# Substitutions in a minibinder designed against a Methanoplanus pathogenicity locus protein

The target was the pathogenicity locus protein of Methanoplanus sp. FWC-SCC4, or possibly one domain of it.

Target sequence: MELTDIPGVGRTIAADLREAGYSSVSDLKGEVPEDIFFKINYLHRGNVHRSFLYVLRSAVYYADNIESRCLDPELLQWWKWMDG

Starting binder sequence: SLARRIGFAADLLGSIEAELERQPEVPPRDRETVRRHREKLERIADGGEVSLEELKEARDALKAVESAIAALPEARASAREFLEDLEAEVRRLQ

In silico complex, binder last:
């Protein structure tokens, strides 16, 4: 599955993920969203908006659950993964 | 870069647009507003280096989207943060 198959992952976010070494949906399975965010934030010298972390949380949830088809549609909405 | 930040904002709007399409109570004009401005942000991001005029257009696009997405208050809060970031960048470049 391509990264852009993930709801909320468009071509800009997919490019960021590929630059960090994540080329497919399966590469996100089992990952820690915060670790991905810090890696990408480091690569872009701290210029990554916090909403990217929310997308990463949703994207890892998708990757972890897509094969079993046990997806809650609300958890595919990145704004449901905000801190507060 | 500014182009990457604007492209990222367009990606966020893609999810918002999809959710507004799913909600039958949302006026079609609000969904169309999000789509139209997401496409504008994508065009600006695709053009490479972002001019001051294009940055102001991106800021204005996010203002319009913020008004159209009242039904999604958490997403609107994030759009407002992006708007504030673009406002600061416009001030720096003037």
């Amino acid at each position: 599955m391509e990264l852009t198959d993930i709801p909320g992952v468009g071509r800009t976010i997919a490019a960021d993920l590929r630059e960090a070494g994540y080329s497919s949906v399966s590469d996100l399975k089992g990952e820690v969203p915060e670790d991905i965010f810090f890696k990408i934030n480091y690569l872009h010298r701290g210029n990554v908006h916090r909403s990217f972390l929310y997308v990463l949380r949703s994207a890892v949830y998708y990757a972890d659950n897509i094969e079993s088809r046990c997806l809650d549609p609300e958890l595919l909405q990145w704004w449901k993964w905000m801190d507060g | 870069s500014l182009a990457r930040r604007i492209g990222f904002a367009a990606d966020l709007l893609g999810s918002i647009e999809a959710e507004l399409e799913r909600q039958p109570e949302v006026p079609p004009r609000d969904r169309e507003t999000v789509r139209r401005h997401r496409e504008k942000l994508e065009r600006i991001a695709d053009g490479g280096e972002v001019s001051l005029e294009e940055l102001k257009e991106a800021r204005d696009a996010l203002k319009a989207v913020e008004s159209a997405i009242a039904a999604l208050p958490e997403a609107r809060a994030s759009a407002r943060e992006f708007l504030e970031d673009l406002e600061a960048e416009v001030r720096r470049l003037q």

All structures and effects on binding were computed rather than measured, and may be mistaken.

## 1. D11F

This mutant was predicted to bind far worse than the starting design, which remained the baseline. Binder D11, in helix 1, had rested against target G10, T12 and I13 and hydrogen-bonded to the backbone of all three. With phenylalanine there, the binder could not be placed reliably on the target. A carboxylate suits the exposed backbone amides where a loop enters a helix, whereas a phenyl ring cannot replace those bonds and was probably too bulky for the site.

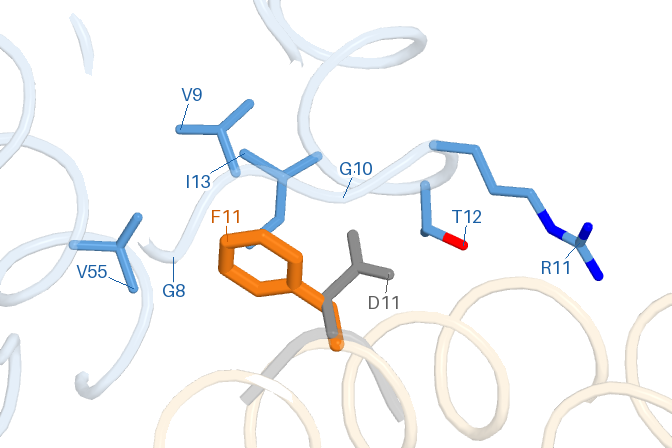
D11F laid onto the earlier design's pose near target G10, T12 and I13, with the old side chain in gray, the new one in orange and target residues in blue. Throughout, dashed lines are the polar contacts of just the one model drawn; the discussion ignores those that don't recur across predictions.

## 2. E19G

The E19G substitution in helix 1 was computed to be favorable and was carried forward. Binder E19 had hydrogen-bonded to target Q77 and lain against Q77 and W79, both of which glycine only grazed. Elsewhere, binder R22 gained a salt bridge to target E74, while the backbone of binder L12 lost a hydrogen bond to target W78. Removing the side chain may have let this end of the helix settle in a way that outweighed the lost contacts.

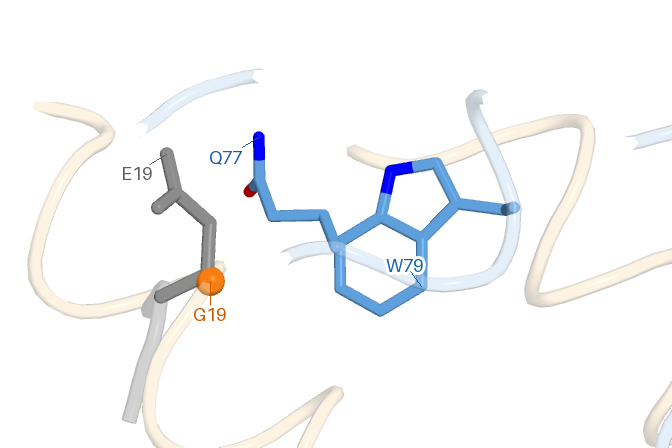
E19G beside target Q77 and W79.

## 3. R22Y

With R22Y, the modelled interface deteriorated sharply, and arginine was retained. Binder R22, in helix 1, had contacted target P73 and paired with E74. Tyrosine kept only the proline contact. Binder S15 gained packing against target G8, but binder L72 lost its contact with target W79. Loss of the charge pair may have contributed, although difficulty accommodating a rigid aromatic ring could have mattered more.

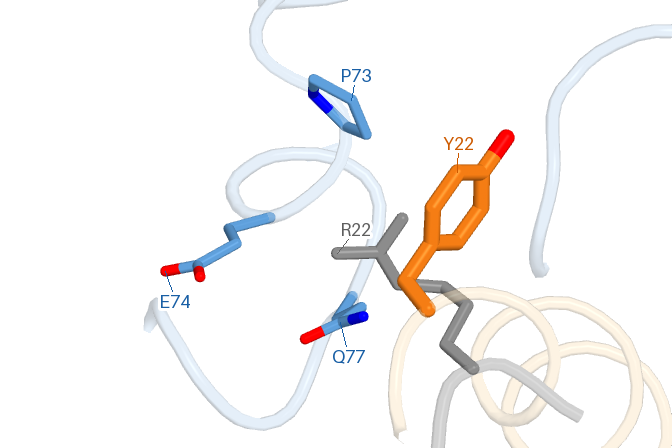
R22Y with target P73, E74 and Q77.

## 4. D30H

D30H left predicted binding essentially unchanged and was not adopted. Neither aspartate nor histidine at this helix 2 position made a persistent contact with the target, which probably explains why removing the charge mattered so little.

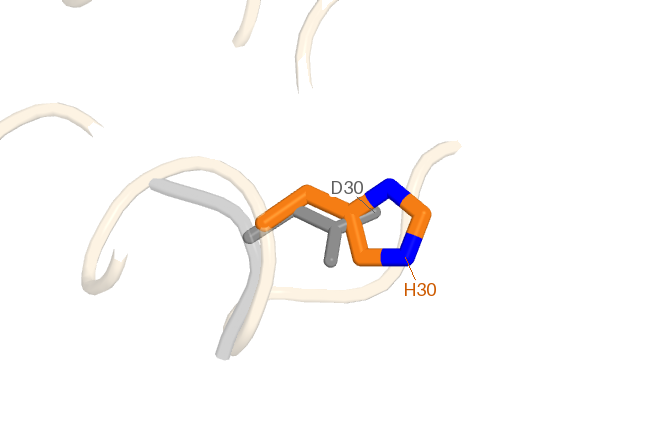
D30H, with no target residue near enough to be drawn.

## 5. S78V

The S78V mutant was expected to be a stronger binder and became the baseline. In helix 4, binder S78 had hydrogen-bonded to target S51 and touched target W78. Valine gave up the hydrogen bond but packed against both W78 and M82 of the target, while binder F8 lost contact with target H49. A small branched hydrocarbon plausibly suited the tryptophan and methionine surface better than a hydroxyl, which is costly to remove from water.

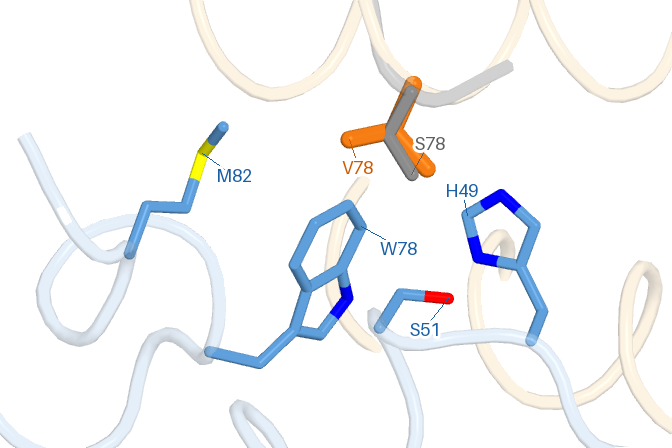
S78V among target H49, S51, W78 and M82.

## 6. G19L

Introducing G19L was computed to be strongly unfavorable, so glycine stayed. Leucine restored packing against target Q77 and W79, and binder S15 gained a hydrogen bond to target W78. However, the salt bridge from binder R22 to target E74 disappeared, as did the contact of binder L72 with target W79. Both glutamate and leucine thus fared worse than glycine despite touching more of the target locally, suggesting that bulk here interfered with the fit of the surrounding interface.

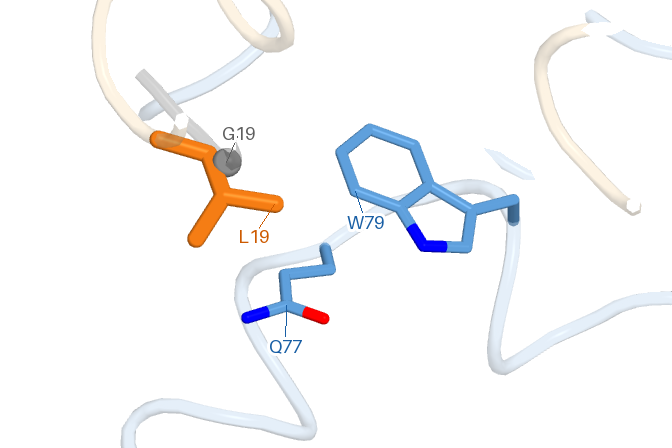
G19L next to target Q77 and W79.

## 7. I16L

The I16L mutant, altered in helix 1, was predicted to bind much worse and was set aside. Binder I16 had contacted both W78 and W79 of the target, whereas leucine reached only W79. Binder Q23 gained a hydrogen bond to target Q77, but binder F8, R22 and E42 lost interactions with target S51, E74 and R11, respectively. Because the two side chains are isomers, the result pointed to shape: moving the branch point may have shifted how the helix lay on the target.

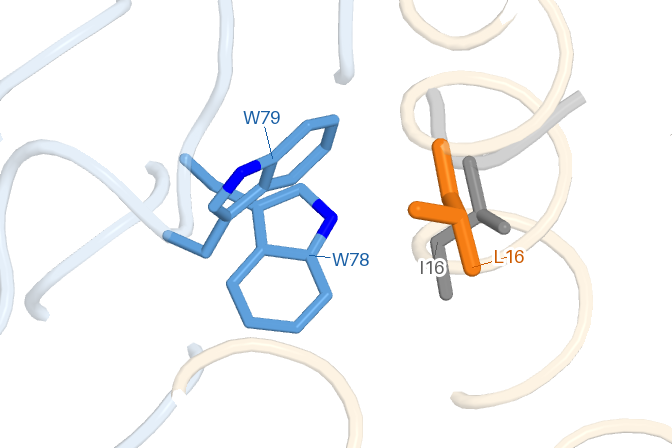
I16L against target W78 and W79.

## 8. F82I

The modelled interface improved with F82I, which joined E19G/S78V in the baseline. Isoleucine at this helix 4 position packed against target H49, as phenylalanine had. The neighboring binder residue E81 now also packed against H49, while binder I16 lost contact with target W79. The smaller hydrophobic side chain may have allowed helix 4 to fit more closely around the histidine.

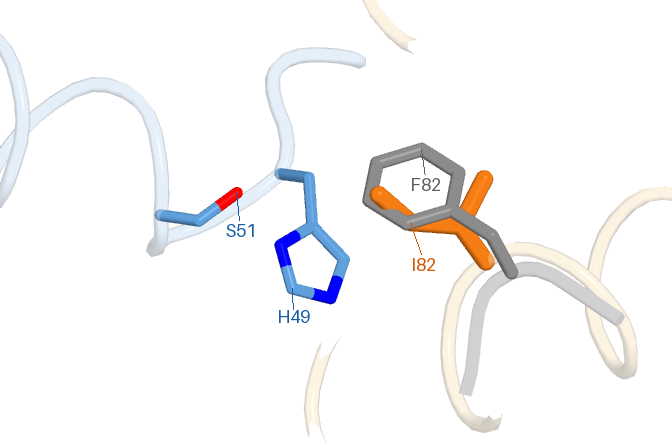
F82I near target H49 and S51.

## 9. E42A

E42A was computed to be roughly neutral, and the baseline was kept. Binder E42, in helix 2, had lain alongside target R11 and formed a salt bridge with it, while alanine made no lasting contact. Binder D46 also paired with R11, which may have made a second acidic partner dispensable.

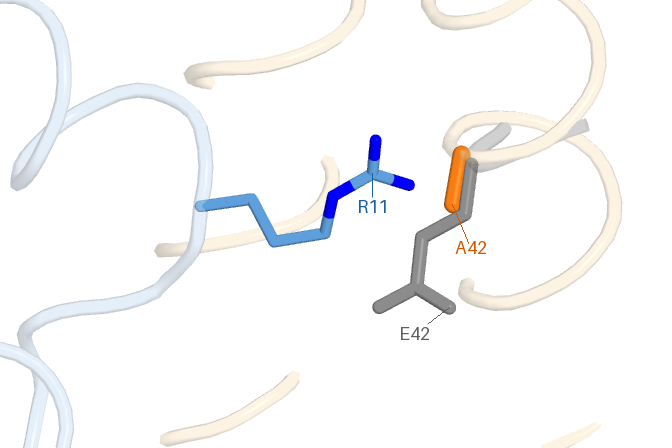
E42A and target R11.

## 10. L12V

The L12V mutant was expected to bind about as well as the baseline and was not carried forward. Binder L12, in helix 1, had rested on target W78, but the shorter valine only brushed W78 and S51. Binder I16 also lost its W78 contact. These losses may have been offset by a new hydrogen bond from binder D11 to the backbone of target R11 and by packing of binder V78 against target S51.

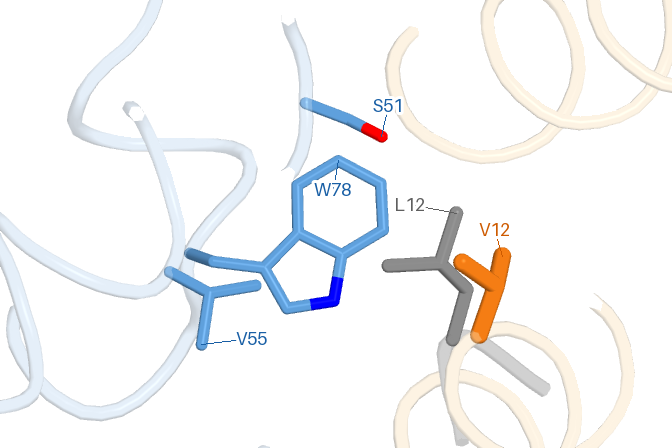
L12V with target S51, V55 and W78.

## 11. E81D

Predicted binding hardly changed with E81D, and glutamate was retained. Binder E81, in helix 4, had both packed against target H49 and hydrogen-bonded to it. The shorter aspartate preserved the hydrogen bond alone, suggesting that the packing supplied by the extra methylene contributed little.

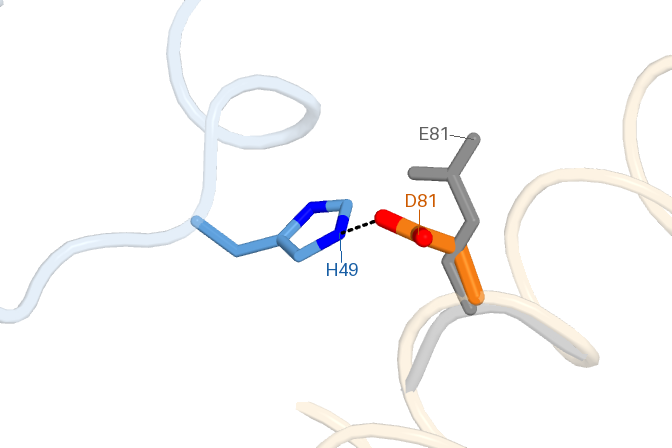
E81D beside target H49.

## 12. I16F

The modelled interface neither improved nor deteriorated appreciably with I16F, so the baseline stood. Binder I16 now touched only target W78, whereas phenylalanine reached both W78 and W79. Binder D11 gained a hydrogen bond to the backbone of target R11, but binder A75 lost contact with target W78. An aromatic ring was apparently compatible with the tryptophan pair, although it seemed to redistribute the packing without net benefit.

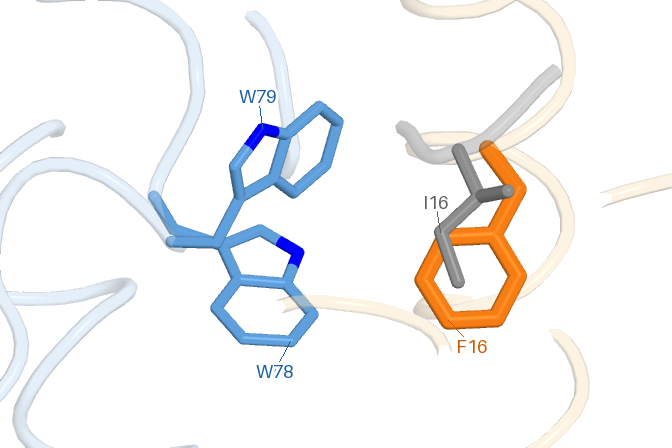
I16F against target W78 and W79.

## 13. F8Q

The F8Q mutant was expected to be a weaker binder and was discarded. In helix 1, binder F8 had nestled against target I13, S51 and F52. Glutamine exchanged this packing for a hydrogen bond to target D16. Binder L12 gained contact with target S51, but the backbone hydrogen bond from binder G7 to target T12 was lost, along with the contact of binder R22 with target P73. The new polar interaction probably could not compensate for taking the ring off a largely hydrophobic patch.

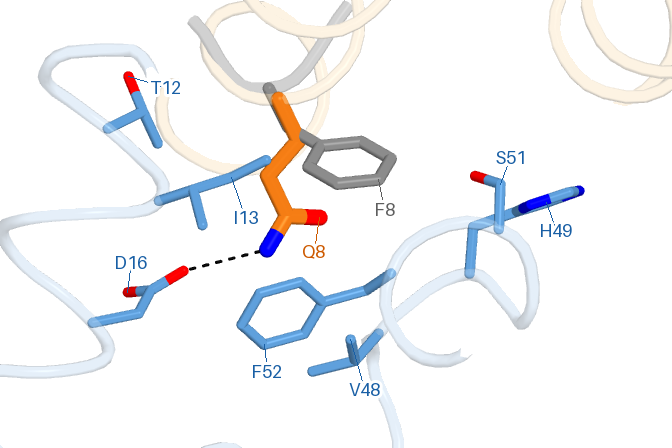
F8Q among target residues including I13, D16, S51 and F52.

## 14. I16L

Tried again on the baseline that now included F82I, I16L was computed to be unfavorable, though less severely than before, and isoleucine stayed. Leucine contacted target W78 and W79, where isoleucine touched only W78, so the contacts did not explain the result. Since phenylalanine had been tolerated, the repeated penalty probably reflected the particular geometry of leucine rather than a limit on size.

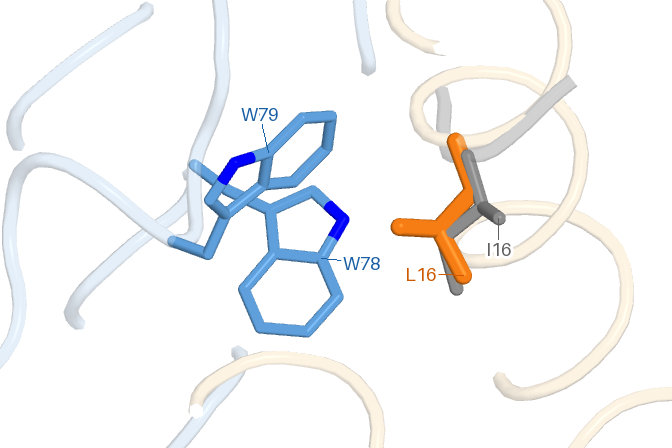
I16L alongside target W78 and W79.

## 15. E54D

E54D had no appreciable effect on predicted binding and was not kept. This helix 3 substitution shortened the side chain while preserving its charge, and neither residue engaged the target consistently.

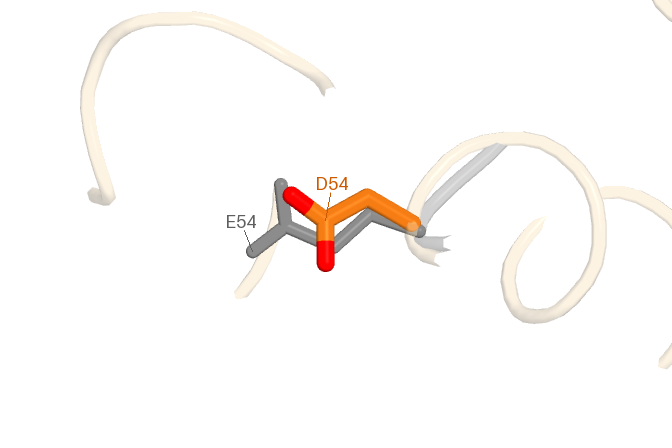
E54D, with no target residue within drawing distance.

## 16. A68E

The A68E mutant was predicted to bind much like the baseline, which was retained. Neither alanine nor glutamate at this helix 3 position held a contact with the target, so the added bulk and charge were presumably accommodated away from the interface.

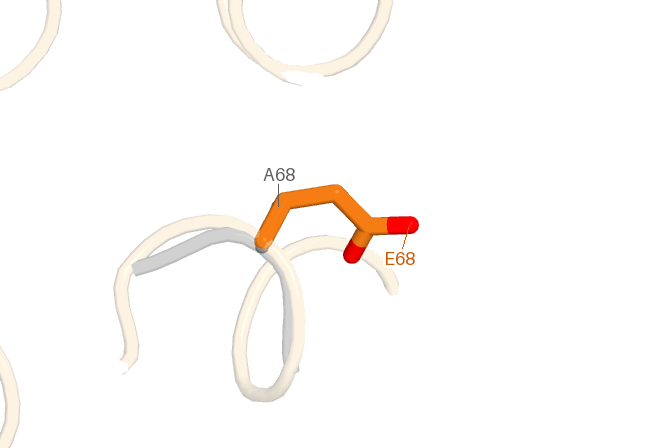
A68E, with no target residue close enough to appear.

## 17. R22A

R22A was computed to be about neutral and was not adopted. Alanine lost both the packing against target P73 and the salt bridge to target E74, and made no stable contact of its own. These interactions therefore appeared dispensable in this baseline. The large penalty for R22Y more likely arose from the tyrosine itself than from the missing charge, although that mutant was made in an earlier background.

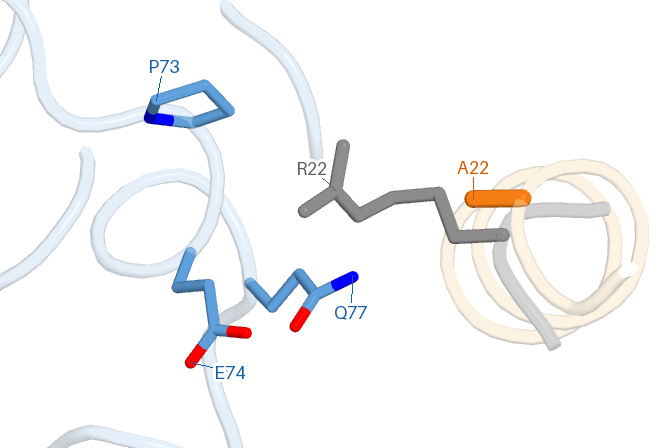
R22A with target P73, E74 and Q77.

## Final design and interface preferences

The best design was E19G/S78V/F82I, which was predicted to bind far better than the starting design and had a confidently modelled interface.

Final binder sequence: SLARRIGFAADLLGSIEAGLERQPEVPPRDRETVRRHREKLERIADGGEVSLEELKEARDALKAVESAIAALPEARAVAREILEDLEAEVRRLQ

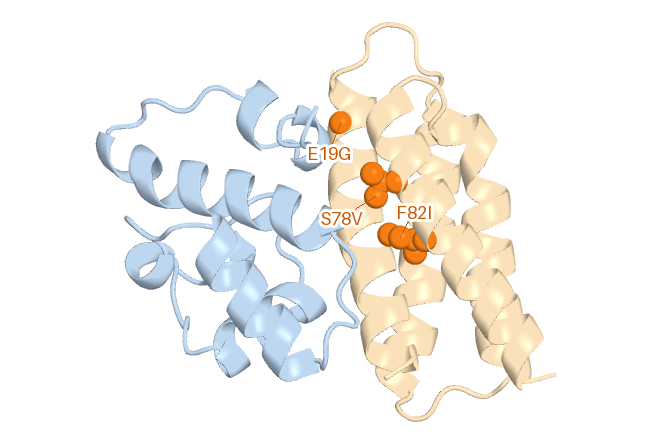
The whole final complex, with the target in pale blue, the binder in pale orange and side chains that differ from the start as orange spheres.

The predictions favored a binder anchored through helix 1, with aspartate at position 11 to hydrogen-bond to the backbone of target G10, T12 and I13, and phenylalanine at position 8 to cover target I13, S51 and F52. Around target W78, W79 and M82, they favored a nonpolar surface, formed by binder L12, I16, L72, A75 and V78. Valine was preferred to serine at binder position 78, and valine at 12 or phenylalanine at 16 was tolerated. Beside target H49, isoleucine was preferred to phenylalanine at binder position 82, and either acidic residue served at 81.

The salt bridges of binder R22 and E42 could each be removed by alanine at little predicted cost. Those from binder R4 to target D16 and from binder D46 to target R11 were present in both the starting and final designs but were not tested. The binder changes that the predictions disfavored were an aromatic ring in place of D11, a polar amide in place of F8, leucine at 16, tyrosine at 22, and bulky side chains at 19, where glycine fared best of the residues tried.